The binder covers a stretch of β-sheet and neighbouring loops on a DUF424 family protein from Methanosarcinaceae archaeon Am2. Its first strand pairs with the target's C-terminal strand, and its helix lies across the adjoining, largely hydrophobic surface.

Target: MYVKTYKSEKNFMVAVCDRDLIGQKLKNEKCEIHVSASFYQGNEADAETVTRLLMSATTANLIGKKSVSCAIDCELIDPDSVIYFGDIPHALYFTI

Starting 66-residue binder: MRRRVTVVLIEQDDDGTSVYEVILDGKKIGIVEVNEPPPPEMTSPEAVEEWIERVVELIREVLERQ

Structure prediction before any mutation:
């Protein structure tokens, strides 16, 4: 997985994507998402590292089966709260 | 006390507006519409922070109506 972090005084966003998705444009009937390298392509990370970062995030943006599974497996998101582009899941959460 | 809120992208309008369903504790509690470009379309940390703060503001308005 690729992970990229965006840290400010108030916010810590963690963007995670599956490696094979970089550069793809994903569509369904209502939405399109571009898996842009500039936003998602940070460091390579394993599931343990991604999970640790997600648990510290104030905002997370996840795309891909492996990436979204990290958040589901540690109960940060509900599986029913995911949008799909074909077989590819996308999820967002905020801590407020 | 902080709460975790999931937003689910459900629609994008032709003008670039993103429509999200807001979910708290497994329940749909409202809808937010965000005119700002989403993070994948952004290229700067400032734009990412502005988008986050706008979405948080909109989510708070939904929470206040609960």

All structures and binding changes here are computational predictions, not experimental observations. Mutations always refer to the binder, and the starting design is the first lead.

## Variant 1

R4Q and V7A, both in the first strand, are expected to reduce affinity. Q4 still rests on target L76 and Y93, but without arginine's charge. A7 keeps its backbone hydrogen bond to target L92 while losing side-chain packing there. Either change could be responsible.

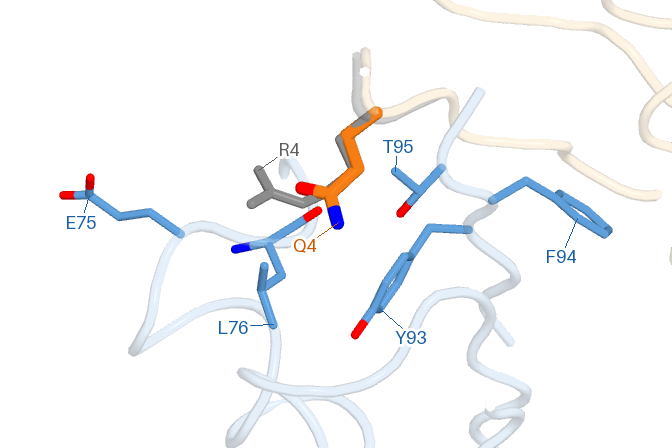
R4Q near target L76 and Y93, with the old side chain gray, the new one orange and target residues blue. These views use one predicted model apiece and draw its polar contacts as dashes; some don't hold up in repeat predictions, and the text doesn't count them.

## Variant 2

For V8S with I10M, in the same strand, the predicted effect is negative. Serine trades valine's packing on target S81 and I83 for a hydrogen bond to the S81 backbone, perhaps a poor exchange for hydrophobic contact. Position 10 stays peripheral.

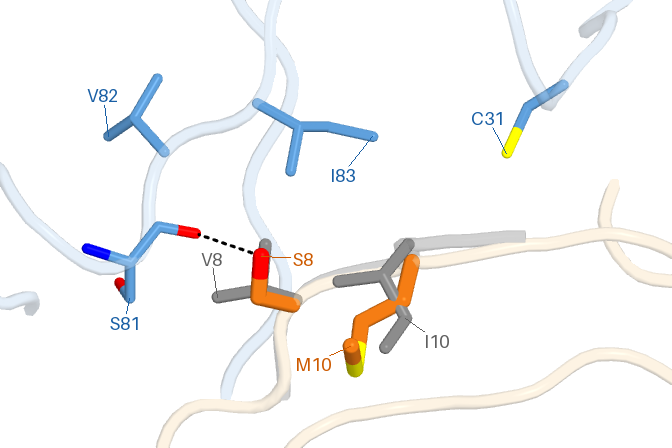
V8S and I10M beside target C31, S81 and I83.

## Variant 3

R2I and I10L together are expected to reduce affinity. In the N-terminal loop, R2 reaches target T95 and I96, whereas the shorter isoleucine meets only T95, which may matter. L10, like I10, only grazes the target.

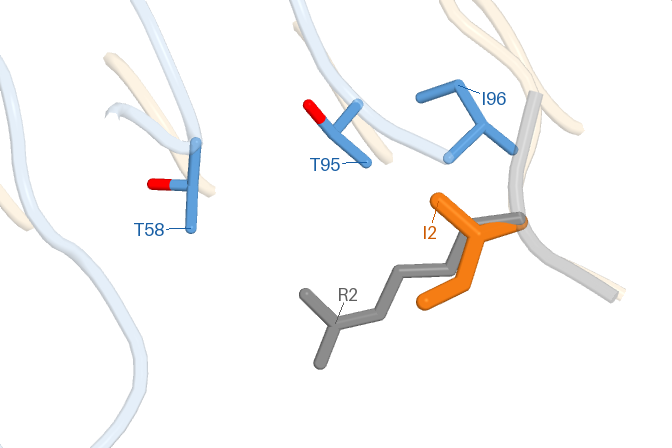
R2I near target T95 and I96.

## Variant 4

Combining E41M in a loop with V48N in the helix has a negative predicted effect. V48 sits against target Y6, M13 and F39, and small, polar asparagine largely withdraws from this hydrophobic patch. That seems the likelier cause, since position 41 has little contact before or after.

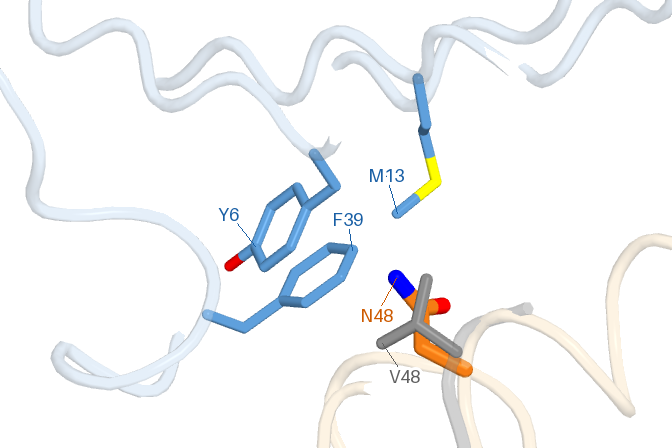
V48N facing target Y6, M13 and F39.

## Variant 5

The first-strand mutations R4S and V5T are expected to reduce affinity sharply. Serine is too short to retain arginine's packing on target L76 and Y93. T5 preserves the backbone bond to target F94 but brings a hydroxyl into hydrophobic surroundings.

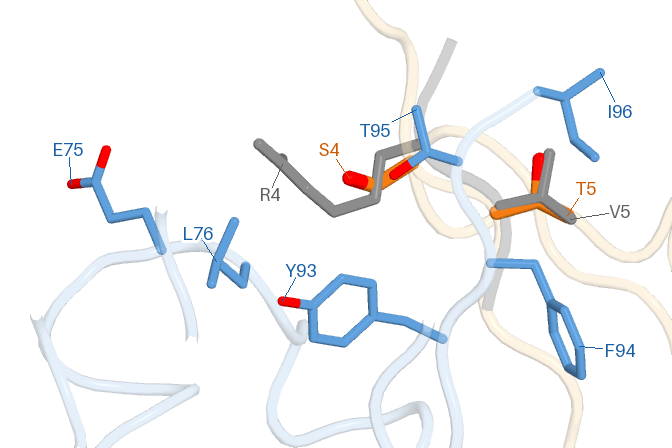
R4S and V5T near target L76, Y93 and F94.

## Variant 6

With V5T and the second-strand mutation Y20M, the predicted effect is strongly negative. Methionine gives up most of the tyrosine ring's contact with target L92, while T5 again holds its backbone bond. V5T has now appeared in two large setbacks, suggesting a preference for a nonpolar residue, though it is never tested alone.

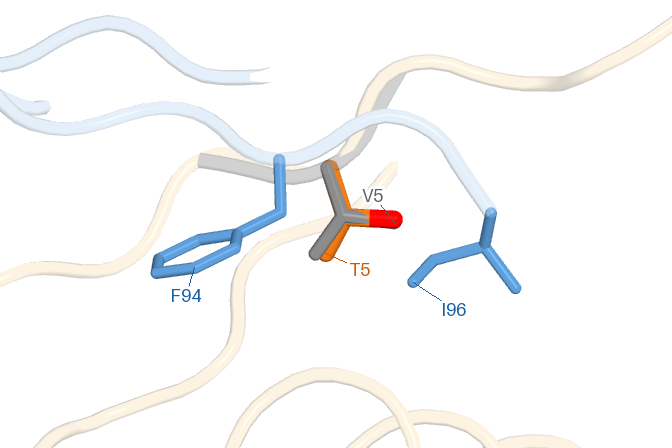
V5T beside target F94 and I96.

## Variant 7

R2K and P40G, both in loops, leave predicted affinity about unchanged, and the lead stays. Lysine, also long and positive, keeps the contacts with target T95 and I96. Glycine sheds proline's packing on target I33, F39 and Y40 but retains the backbone bond to S36, so that packing appears dispensable here.

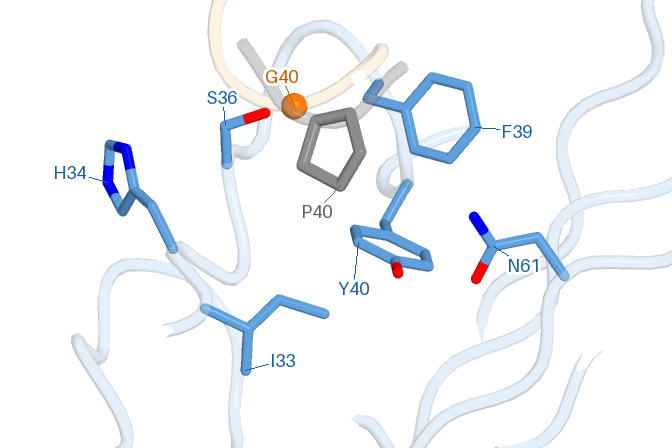
P40G near target I33, S36, F39 and Y40.

## Variant 8

M1V at the N-terminus and Q12F in the first strand are expected to reduce affinity. Q12 hydrogen-bonds to the backbone of target K30 and E32. Phenylalanine packs on target C31 and I83 but loses those bonds, plausibly loosening this end of the strand. Position 1 loses only a faint contact.

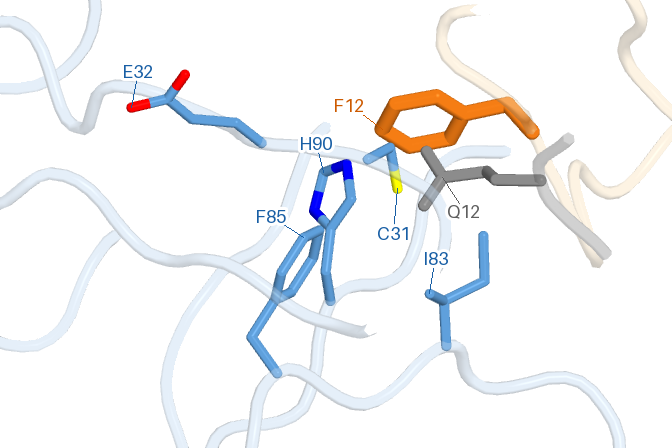
Q12F near target C31, E32 and I83, with the old binder laid onto the new pose.

## Variant 9

Pairing R4A with the helix mutation I52R gives a strongly negative predicted effect. Alanine, like serine, abandons target L76 and Y93. R52 gains hydrogen bonds to target N11 and T59 but leaves M13, and binder E49 loses its bond to target S8. The new bonds apparently cannot repay these losses.

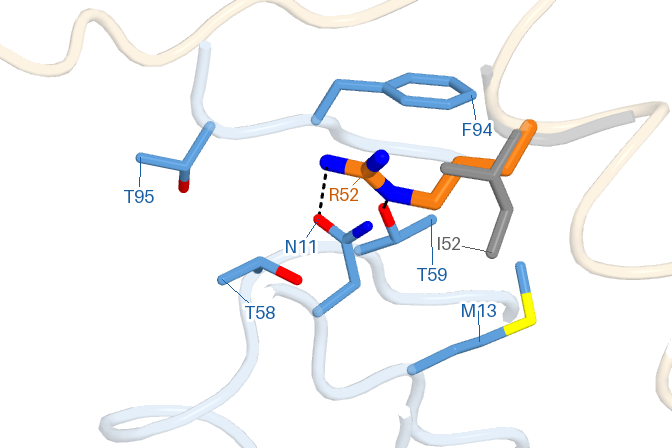
I52R among target N11, M13, T59 and F94.

## Variant 10

L9F and E11N, in the first strand, are expected to reduce affinity. F9 still packs on target C31, and position 11 remains marginal. The cost may be indirect, as binder Q12 loses its backbone bond to target K30 and its packing on C31.

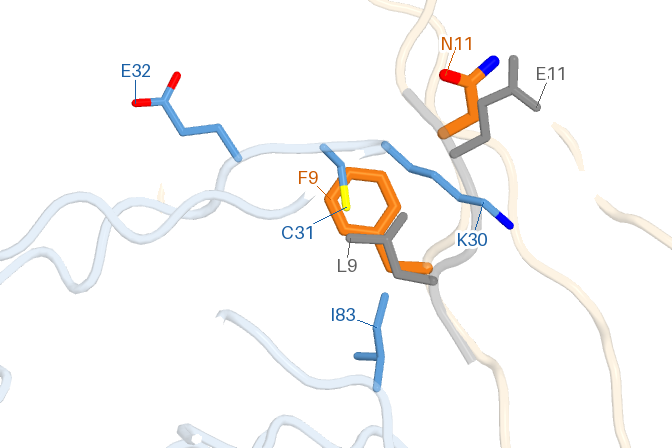
L9F and E11N beside target K30, C31 and E32.

## Variant 11

T6I and D13K, also in the first strand, are expected to enhance affinity. Isoleucine keeps threonine's contact with target S81 and adds hydrophobic packing on I77, while remaining β-branched and suited to a strand. Position 13 makes no stable contact either way, although its charge reversal could contribute. This variant becomes the current lead.

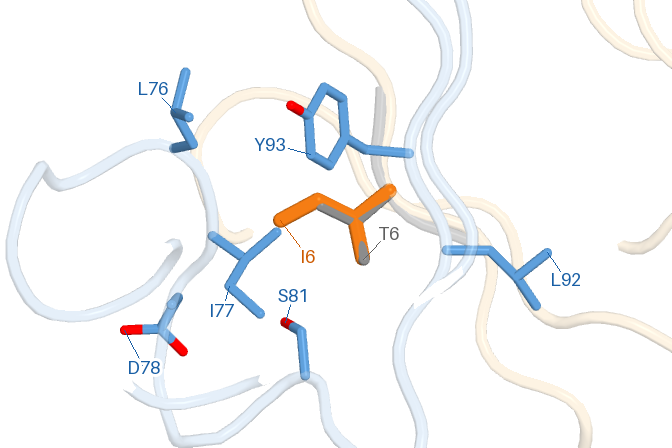
T6I beside target I77 and S81.

## Variant 12

On the current lead, R2Q with the helix mutation I59G has a strongly negative predicted effect. Glycine removes the side chain covering target F94 and I96 and may destabilize the helix. Q2 also loses target I96, and binder W51 slips off target F94. Uncovering this hydrophobic surface is the probable cost.

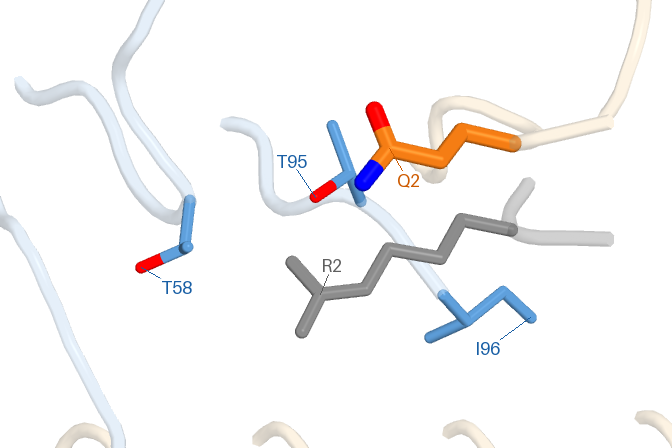
R2Q near target T95 and I96.

## Variant 13

For L9Y and the loop mutation P39E, the predicted effect is neutral, so neither is kept. Y9 adds packing on target F85 and a hydrogen bond to the E32 backbone, but binder Q12 loses its own bond there. E39 retains target F39 and adds H34. Gains and losses may cancel.

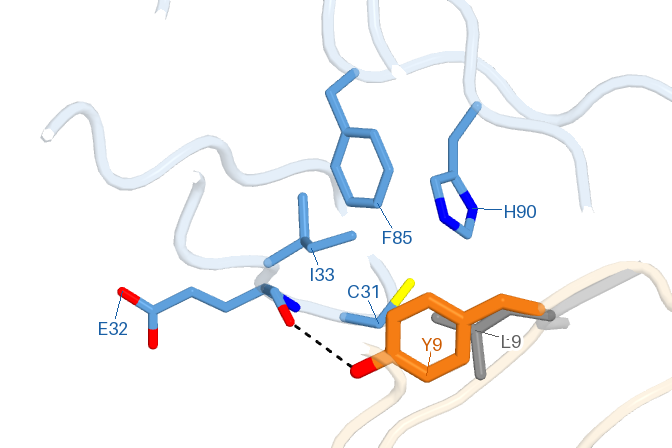
L9Y near target C31, E32 and F85.

## Variant 14

L9Y with the helix mutation E49Q is expected to reduce affinity. Q49 keeps the hydrogen bond to target S8 and adds bonds to N11 and the Y6 backbone. This time, however, Y9 meets only target C31, and binder Q12 loses its hold on target C31 and E32. Aromatics at position 9 seem to unsettle Q12.

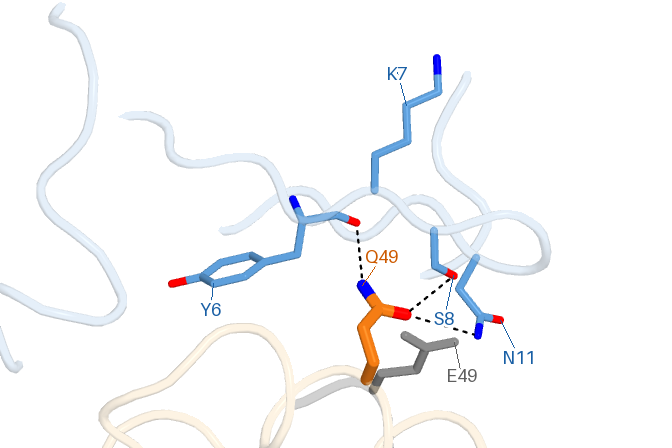
E49Q beside target Y6, S8 and N11.

## Variant 15

When V7A is combined with V48R, the predicted effect is positive, and both enter the current lead. A7 again keeps its backbone bond to target L92 and its packing on F94. R48 leaves target F39 but, unlike asparagine, stays on Y6 and M13, perhaps through its long aliphatic stem. Binder E49 gains a bond to target N11. Since V7A also appeared in a setback, V48R is the likelier contributor, but neither is isolated.

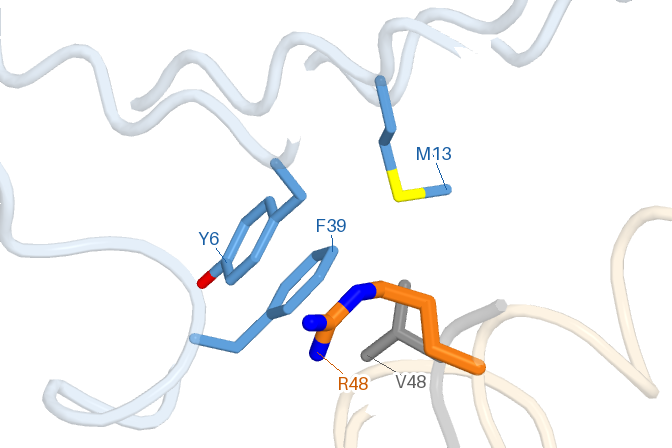
V48R facing target Y6, M13 and F39.

## Variant 16

Q12H and P39K are expected to reduce affinity relative to the current lead. Histidine retains the backbone bond to target K30 but, like phenylalanine, misses the bond to E32. K39 loses proline's contact with target F39. Both losses could count.

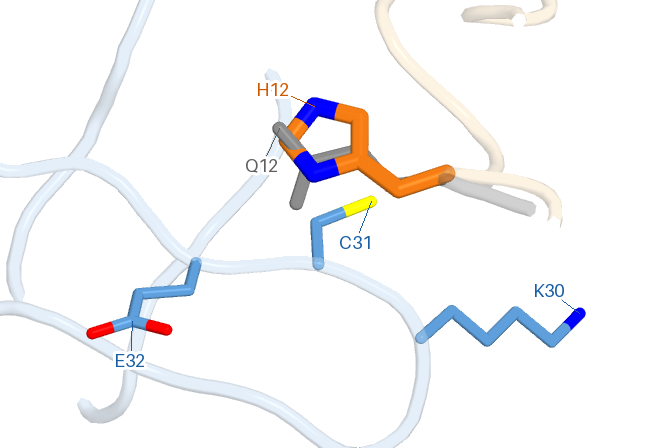
Q12H beside target K30, C31 and E32.

## Variant 17

For R3M and R4K, in the first strand, the predicted effect is negative. M3 preserves the backbone pairing with target I96. K4 still packs on target L76 and Y93 but lacks the hydrogen bond that R4 makes to the L76 backbone in the current lead, hinting that charge alone is insufficient.

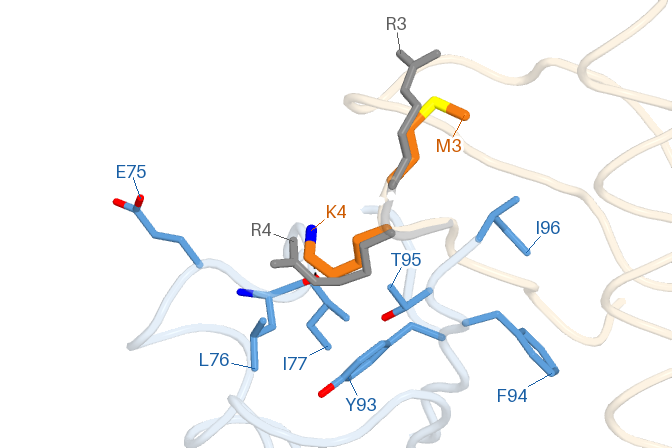
R3M and R4K near target L76, Y93 and I96.

## What the target favors

The best design is variant 15, carrying T6I, V7A, D13K and V48R. Its interface is confidently modelled, and its predicted affinity is far better than that of the start.

Final binder: MRRRVIAVLIEQKDDGTSVYEVILDGKKIGIVEVNEPPPPEMTSPEAREEWIERVVELIREVLERQ

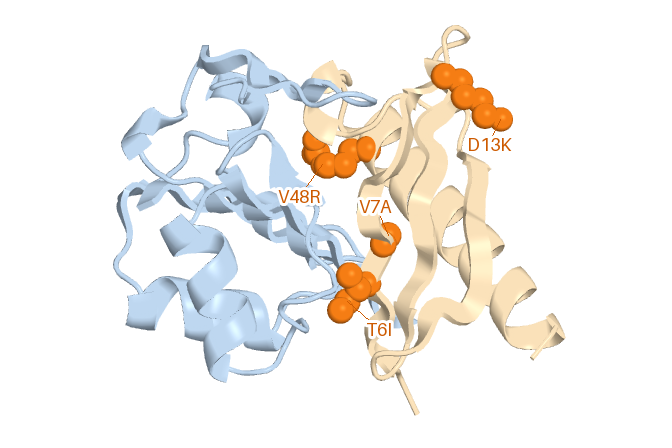
The final complex, with the target pale blue, the binder pale orange and side chains that differ from the start as orange spheres.

The predictions favor a strand whose positions 3, 5 and 7 pair with the backbone of target I96, F94 and L92. Along it, they favor arginine at 4 against target L76 and Y93, isoleucine at 6 against I77, nonpolar residues at 5 and 8, and glutamine at 12 to bond with target E32. Position 2 suits a long, positive side chain, and position 7 can accommodate alanine.

On the helix, the modelled interface relies on hydrophobic residues at 51, 52, 55, 56 and 59 covering target M13, F94 and I96. Position 48 appears to need a side chain that can pack on target Y6 and M13, as arginine and valine do.

Because mutations come in pairs, individual preferences remain inferences. With that caution, the predictions argue against short side chains at 4, threonine at 5, glycine at 59, aromatics that disturb Q12, and giving up hydrophobic packing for extra hydrogen bonds.